The target is a WGR domain-containing protein from Pseudomonadota.

Target sequence: MGEKMRLDFRSSGRGYVLELNQDLLGDYVLRRHWFGLTNRKGGMKQQVFAEEEDAMREVARIERSRMRHGYQLK

Starting antibody Fv, with heavy chain (HC) and light chain (LC) each numbered sequentially: VH: EVQLVQSGAEVKKPGSSVKVSCKASGGALITAIISWVRQAPGQGLEWMGVIFVFISATNYAQKFQGRVTITADESTSTAYMELSSLRSEDTAVYYCARLSPFKPNRPSWGQGTLVTVSS VL: NFMLTQPHSVSESPGKTVTISCTRSSGSIIGRNLQWYQQRPGSAPTTVIYEGSKRPSGVPDRFSGSIDSSSNSASLTISGLKTEDEADYYCQSYDKSNRIWVFGGGTKLTVL

Folding the sequences together gives this model.
């Protein structure tokens, strides 16, 4: 309940998923991965933040970037 | 502990708009989920809508769709609810309530703002 | 798309026990997503139970919450009733995405 946040973005033929959770040390771990909906080609990236505010600012930046690249939040 | 202080009471005429503010202290607004809830005299709590500040995403109750706008200004740590085309049945106390996505189980409530719509 | 149904009013004498029900109309009631608020006249709501049965600091242990899966309902139980318990009580749940808050209609508790 509330230990993981997930945002799911879709564009024509591609997906982009962002997940944020807090680990056992209290750090905020941001995972994101992207993929083609028909070919499953993609990648992933992980970032770690000590502070919730910094993690949420990165989430905001990613959301804006995805919208500029034609994704829509599901 | 996050504290929410709302703007003062307002008296409005039918057909006008009202914008109620909700200023947060003790926590960054970027991390917030802010809901607005109203209560007409003698009535129950009625949810109006929500903003997820970190993605600027909103969701409104169907009843208020088209009349309500919820916004946030991180630079002033303030959320807003604007209700347009006011009617006498919009007379109510309007509350803001704050949650965090990681601590979703106990909202912090503002003190409430009375909006009176009289002709 | 569910509703939470509460009795309009309940009453009981000081020192006695009262139970306020909250029935969910569709889908299973889940304790981790069920809150109870107390609202005194002229005041904002305050949490008395969260996650079905947990009490915030400062809430007396005579307030308790429970879930009954067979009736798809939650209960707020107040034992040792005091006159200051006279208030309106609301149950509330969030949807899975935290996009919608659902309130029960509220129950007026009168302490005679």
């Amino acid at each position: 309940m509330g230990e993981k946040m997930r945002l799911d973005f879709r564009s024509s033929g591609r997906g982009y998923v962002l997940e944020l959770n807090q680990d056992l040390l209290g750090d905020y771990v941001l995972r994101r991965h992207w993929f083609g909906l028909t070919n499953r080609k993609g990648g992933m990236k992980q970032q770690v933040f000590a502070e919730e505010e910094d993690a949420m600012r990165e989430v905001a930046r990613i959301e804006r970037s995805r919208m500029r690249h034609g994704y829509q939040l599901k | 502990e996050v504290q929410l202080v709302q703007s003062g009471a307002e008296v409005k005429k039918p057909g006008s708009s009202v914008k109620v503010s909700c200023k947060a202290s003790g926590g960054a607004l970027i991390t917030a989920i802010i809901s607005w809830v109203r209560q007409a005299p003698g009535q129950g709590l009625e949810w109006m809508g929500v903003i997820f500040v970190f993605i600027s995403a909103t969701n409104y109750a169907q009843k208020f769709q088209g009349r309500v706008t919820i916004t946030a200004d991180e630079s002033t740590s303030t959320a807003y609810m604007e209700l347009s085309s006011l009617r006498s049945e919009d007379t109510a106390v309007y509350y803001c309530a704050r949650l965090s996505p990681f601590k979703p189980n106990r909202p912090s409530w503002g003190q409430g703002t009375l909006v009176t719509v009289s002709s | 798309n569910f509703m939470l149904t509460q009795p309009h009013s309940v009453s009981e004498s000081p020192g006695k026990t009262v139970t306020i029900s909250c029935t969910r109309s569709s889908g299973s009631i889940i304790g981790r997503n069920l809150q109870w608020y107390q609202q005194r006249p002229g005041s904002a709501p305050t949490t008395v139970i969260y996650e079905g049965s947990k009490r915030p600091s400062g809430v007396p242990d005579r307030f308790s919450g429970s879930i009954d899966s067979s009736s798809n309902s939650a209960s707020l139980t107040i034992s040792g009733l005091k006159t200051e318990d006279e208030a309106d009580y609301y149950c509330q749940s969030y949807d899975k995405s935290n996009r919608i808050w659902v309130f029960g209609g509220g129950t007026k508790l009168t302490v005679l």

All structures and effects on binding here are a prediction model's educated guesses, and none has been measured.

The first step, HC T31V, is expected to hurt. HC Thr31 sits in CDR-H1 and rests against Glu52 and Met56 on a target helix. Valine has nearly the same shape, with a methyl in place of the hydroxyl, yet the variant cannot be placed on the target with confidence. The contacts offer no clear reason, and the starting design remains the current lead.

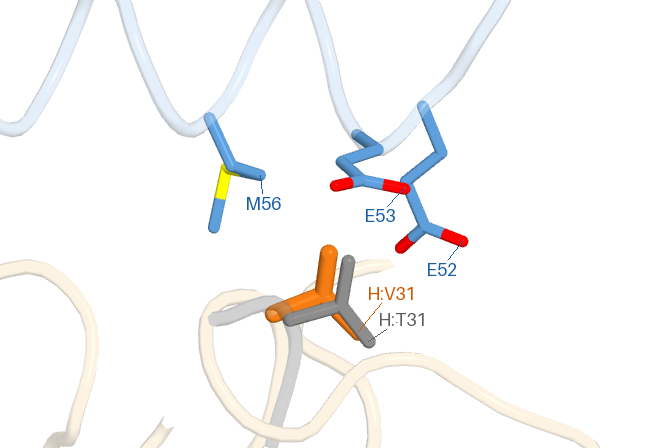
HC T31V beside target Glu52, Glu53 and Met56, with the old side chain in gray, the new one in orange and target residues in blue. The close-ups each come from a single predicted structure, whose polar contacts are dashed; only those that persist from model to model count as bonds in the text.

Next comes HC S100T in CDR-H3, which the calculation favors. The serine makes a hydrogen bond to target Glu52, whereas threonine only grazes that residue, so the contacts do not explain the gain. Perhaps the branched side chain steadies the loop. The change is carried forward.

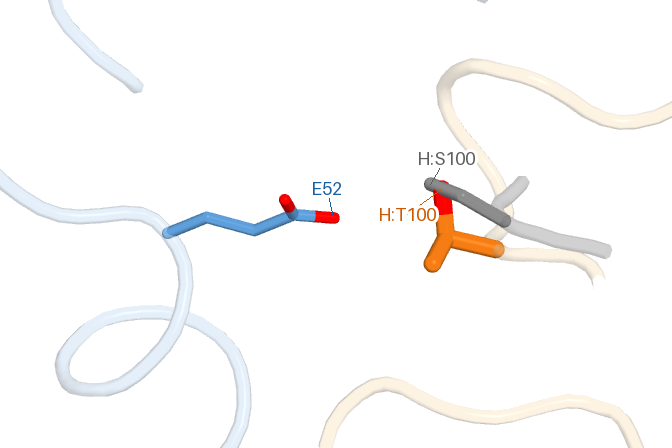
HC S100T next to target Glu52.

HC T31Y is expected to hurt badly. In the current lead, HC Thr31 nestles against target Glu52, Glu53 and Met56, and with tyrosine there is no reliable model of the complex. A phenol ring may simply need more room than the helix leaves it.

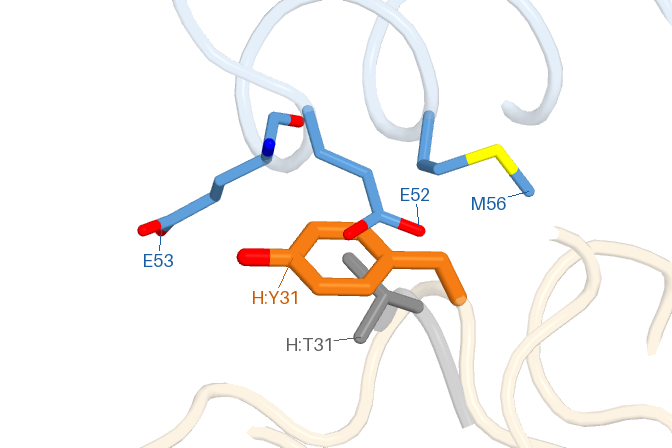
HC T31Y laid onto the earlier design's pose, with target Glu52, Glu53 and Met56.

In CDR-L2, LC E51R is disfavored by the calculation. LC Glu51 lies near target Glu3, so reversing its charge could in principle turn repulsion into attraction. The arginine, however, finds no lasting partner on the target. Removing a like-charge pair does not guarantee a salt bridge, and the glutamate stays.

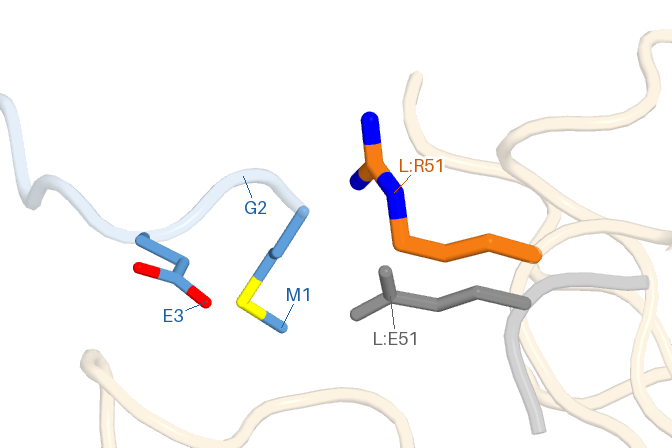
LC E51R with target Met1, Gly2 and Glu3.

HC A32S, in CDR-H1, is expected to make little difference. Neither alanine nor serine keeps in contact with the target, so the added hydroxyl presumably has nothing to offer the interface. The current lead keeps its alanine.

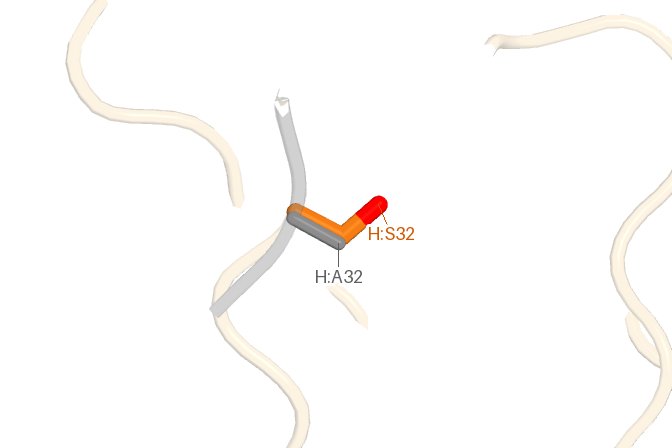
HC A32S, with no target residue near enough to draw.

The calculation disfavors the next change, LC R99L in CDR-L3. LC Arg99 forms a hydrogen bond to the backbone of target Lys74, the last residue of that sequence. A leucine side chain cannot make such a bond, which may be why the variant has no well-defined position on the target. Arginine is retained.

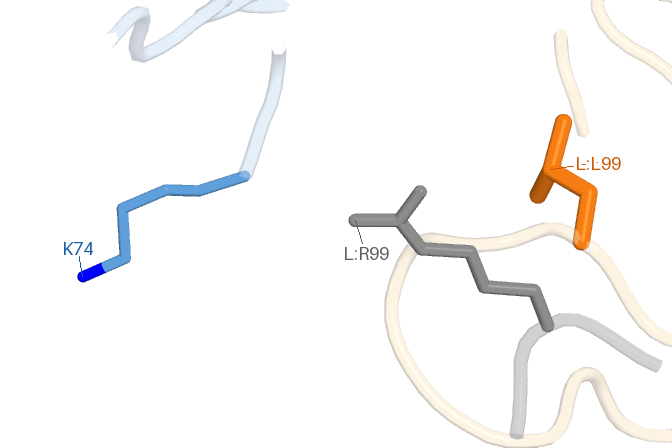
LC R99L superimposed on the earlier design's pose, near target Lys74.

HC T31V returns, now with HC Thr100 in place, and is expected to be roughly neutral. Threonine touches target Glu52, Glu53 and Met56, while valine keeps Glu52 and Met56. The hydroxyl seems dispensable here, although the same change was disfavored in the starting design. A substitution's predicted effect can evidently depend on another loop. The current lead is unchanged.

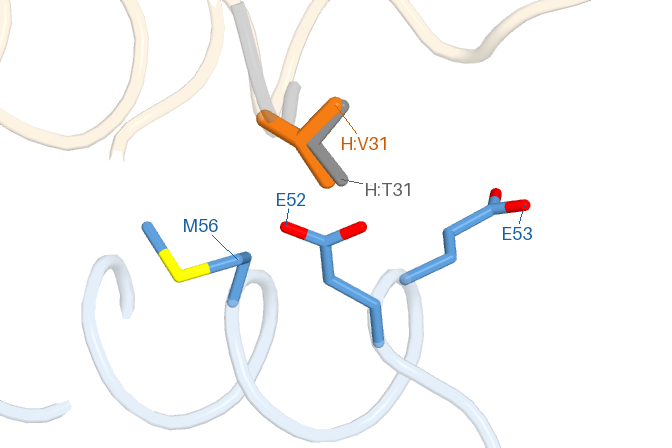
HC T31V against target Glu52, Glu53 and Met56.

In CDR-H3, HC P101R is strongly disfavored by the calculation. The proline lies against target Met5, and the arginine variant yields no convincing complex. A likely problem is the charged guanidinium group, which is costly to bury against a nonpolar surface without a partner.

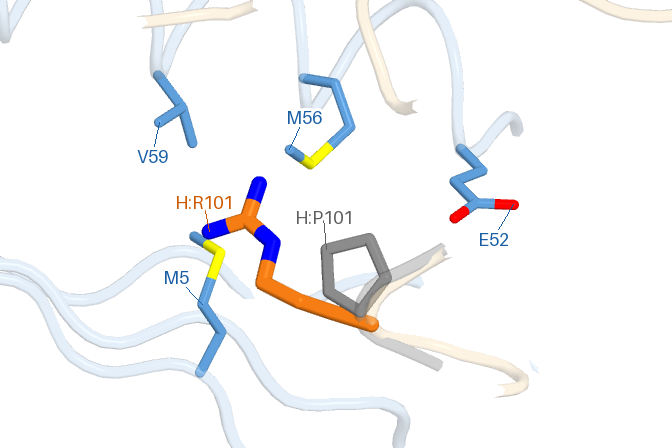
HC P101R laid onto the earlier design's pose, among target Met5, Glu52, Met56 and Val59.

One residue along, HC F102W is expected to hurt a great deal. HC Phe102 is surrounded by target Gly2, Glu3, Leu20, Asn21, Gln22, Tyr28 and Glu52, a site where loop, strands and helix meet. With tryptophan, the antibody's placement becomes uncertain. Both side chains are aromatic, so the larger, differently shaped indole probably fits poorly where a phenyl ring sits well.

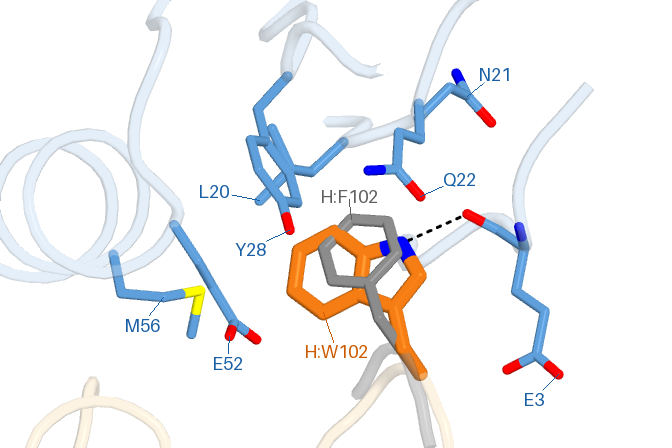
HC F102W amid target Glu3, Leu20, Asn21, Gln22, Tyr28, Glu52 and Met56.

Back in CDR-H1, the calculation heavily disfavors HC T31F. The threonine's contacts with target Glu52, Glu53 and Met56 give way to a complex that cannot be modelled confidently. Phenylalanine lacks tyrosine's hydroxyl and also fares badly, which points to the bulk of the ring as their shared problem.

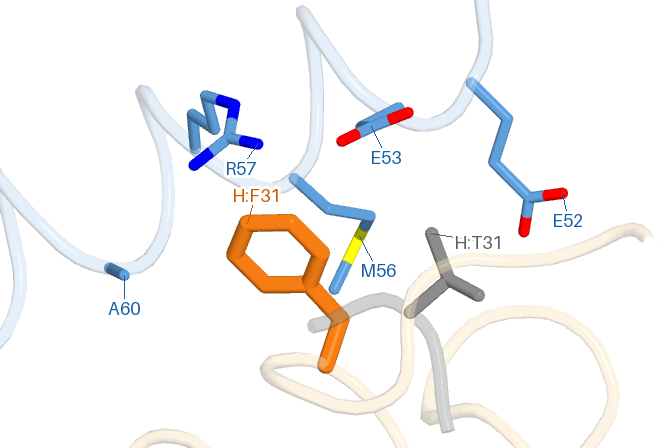
HC T31F facing target Glu52, Glu53, Met56, Arg57 and Ala60.

The following step, HC I30Y, is expected to hurt severely. HC Ile30, also in CDR-H1, leans on target Met56 and Arg57, whose long side chains offer nonpolar surface despite the arginine's charged tip. No dependable arrangement emerges for tyrosine, which may be too long and rigid to lie there.

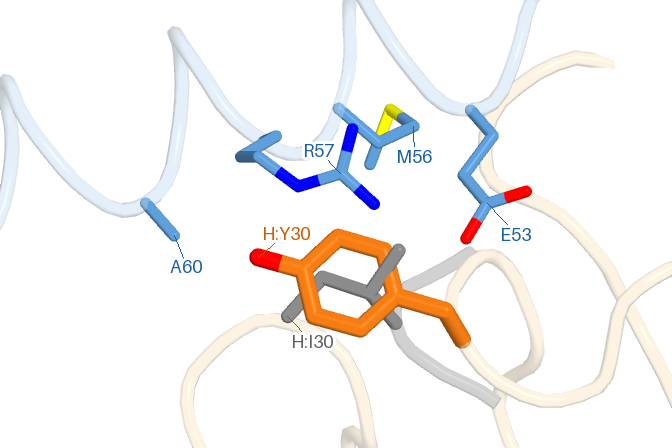
HC I30Y alongside target Glu53, Met56, Arg57 and Ala60.

The pair HC I30T/LC R99S is sharply disfavored by the calculation. Threonine puts a smaller, more polar group where isoleucine meets target Met56 and Arg57, and serine is probably too short to replace arginine's hydrogen bond to the backbone of target Lys74. The variant has no trustworthy docked structure. Either change could be responsible, and neither is kept.

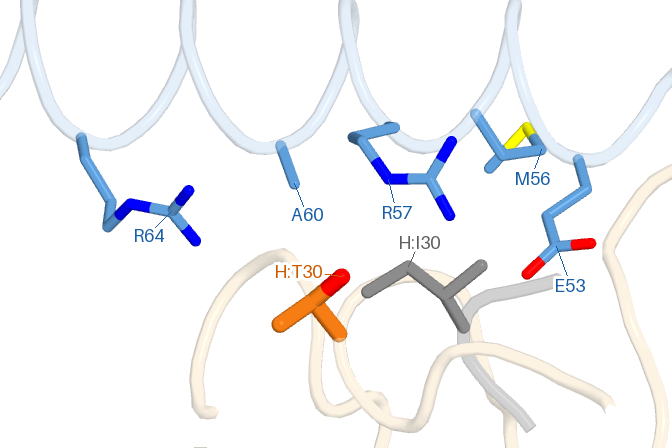
HC I30T with target Glu53, Met56, Arg57, Ala60 and Arg64.

HC P101I is expected to help. Where proline reaches only target Met5, isoleucine contacts Met5, Leu20 and Met56, and the neighboring HC Phe102 gains a contact with target Lys4. The larger aliphatic side chain appears to cover more of a hydrophobic patch between the target's strands and helix, which would also fit the poor showing of arginine here. This variant becomes the current lead.

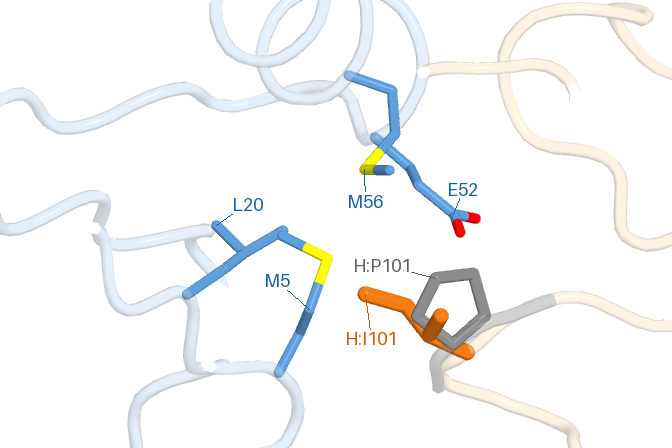
HC P101I among target Met5, Leu20, Glu52 and Met56.

The calculation strongly disfavors HC I30P. Isoleucine still lies against target Met56 and Arg57, and replacing it again leaves the docking in doubt. Proline has less reach and restricts the backbone, so it may both lose that packing and distort CDR-H1. Isoleucine stays.

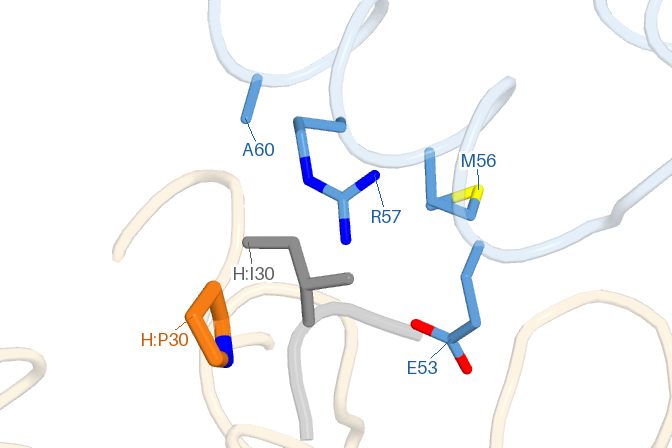
HC I30P near target Glu53, Met56, Arg57 and Ala60.

Made together, HC T31V/I101W are expected to help. HC Val31 touches the same target residues as threonine did: Glu52, Glu53 and Met56. HC Trp101 keeps target Met5, gives up Leu20 and Met56, and adds packing against Lys4 and a hydrogen bond to the backbone of Glu3. Meanwhile, HC Phe102 loses touch with target Lys4 and Glu52.

Tryptophan offers a broad nonpolar face along with an NH donor, a combination that may suit this spot where a target loop runs into a strand. The new contacts are at HC position 101, but tryptophan is never tried alone, so the credit belongs to the pair. Both changes are kept.

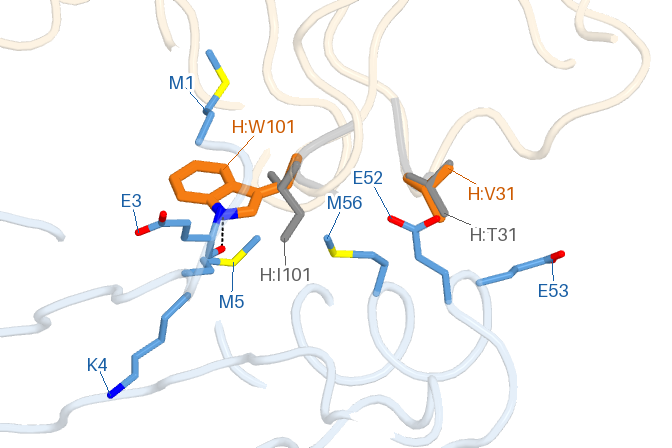
HC T31V/I101W with target Met1, Glu3, Lys4, Met5, Glu52, Glu53 and Met56.

The best design overall carries HC T31V/S100T/P101W and an unchanged LC. The calculation favors it over the start by a wide margin, though confidence in its predicted interface is only moderate.

Final sequences: VH: EVQLVQSGAEVKKPGSSVKVSCKASGGALIVAIISWVRQAPGQGLEWMGVIFVFISATNYAQKFQGRVTITADESTSTAYMELSSLRSEDTAVYYCARLTWFKPNRPSWGQGTLVTVSS VL: NFMLTQPHSVSESPGKTVTISCTRSSGSIIGRNLQWYQQRPGSAPTTVIYEGSKRPSGVPDRFSGSIDSSSNSASLTISGLKTEDEADYYCQSYDKSNRIWVFGGGTKLTVL

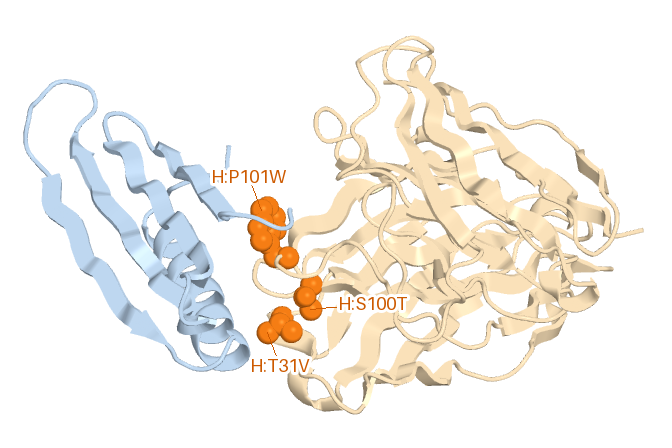
The whole final complex, with the target in pale blue, the antibody in pale orange and the side chains of HC T31V/S100T/P101W as orange spheres.

For this target, the predictions favor a largely nonpolar interface carried by the HC. In CDR-H3, position 101 prefers a sizeable, uncharged side chain over target Met5: isoleucine, or tryptophan when paired with HC Val31. HC position 102 prefers phenylalanine against target Leu20, Asn21, Gln22 and Tyr28, and HC position 100 prefers threonine to serine. Along the target helix, the favored residues are isoleucine at HC position 30 and a small branched one at 31, either threonine or, in a suitable background, valine.

Other modelled contacts are present at both start and finish but are never tested: HC Ala28 with target Glu53, HC Phe54 with target Met5 and Met56, HC Ile55 with target Leu7 and Glu63, and the salt bridge from HC Glu74 to target Arg57.

On the HC, the predictions argue against tyrosine or proline at 30, aromatic rings at 31, arginine at 101 and tryptophan at 102. On the LC, they favor leaving Glu51 and Arg99 as they are.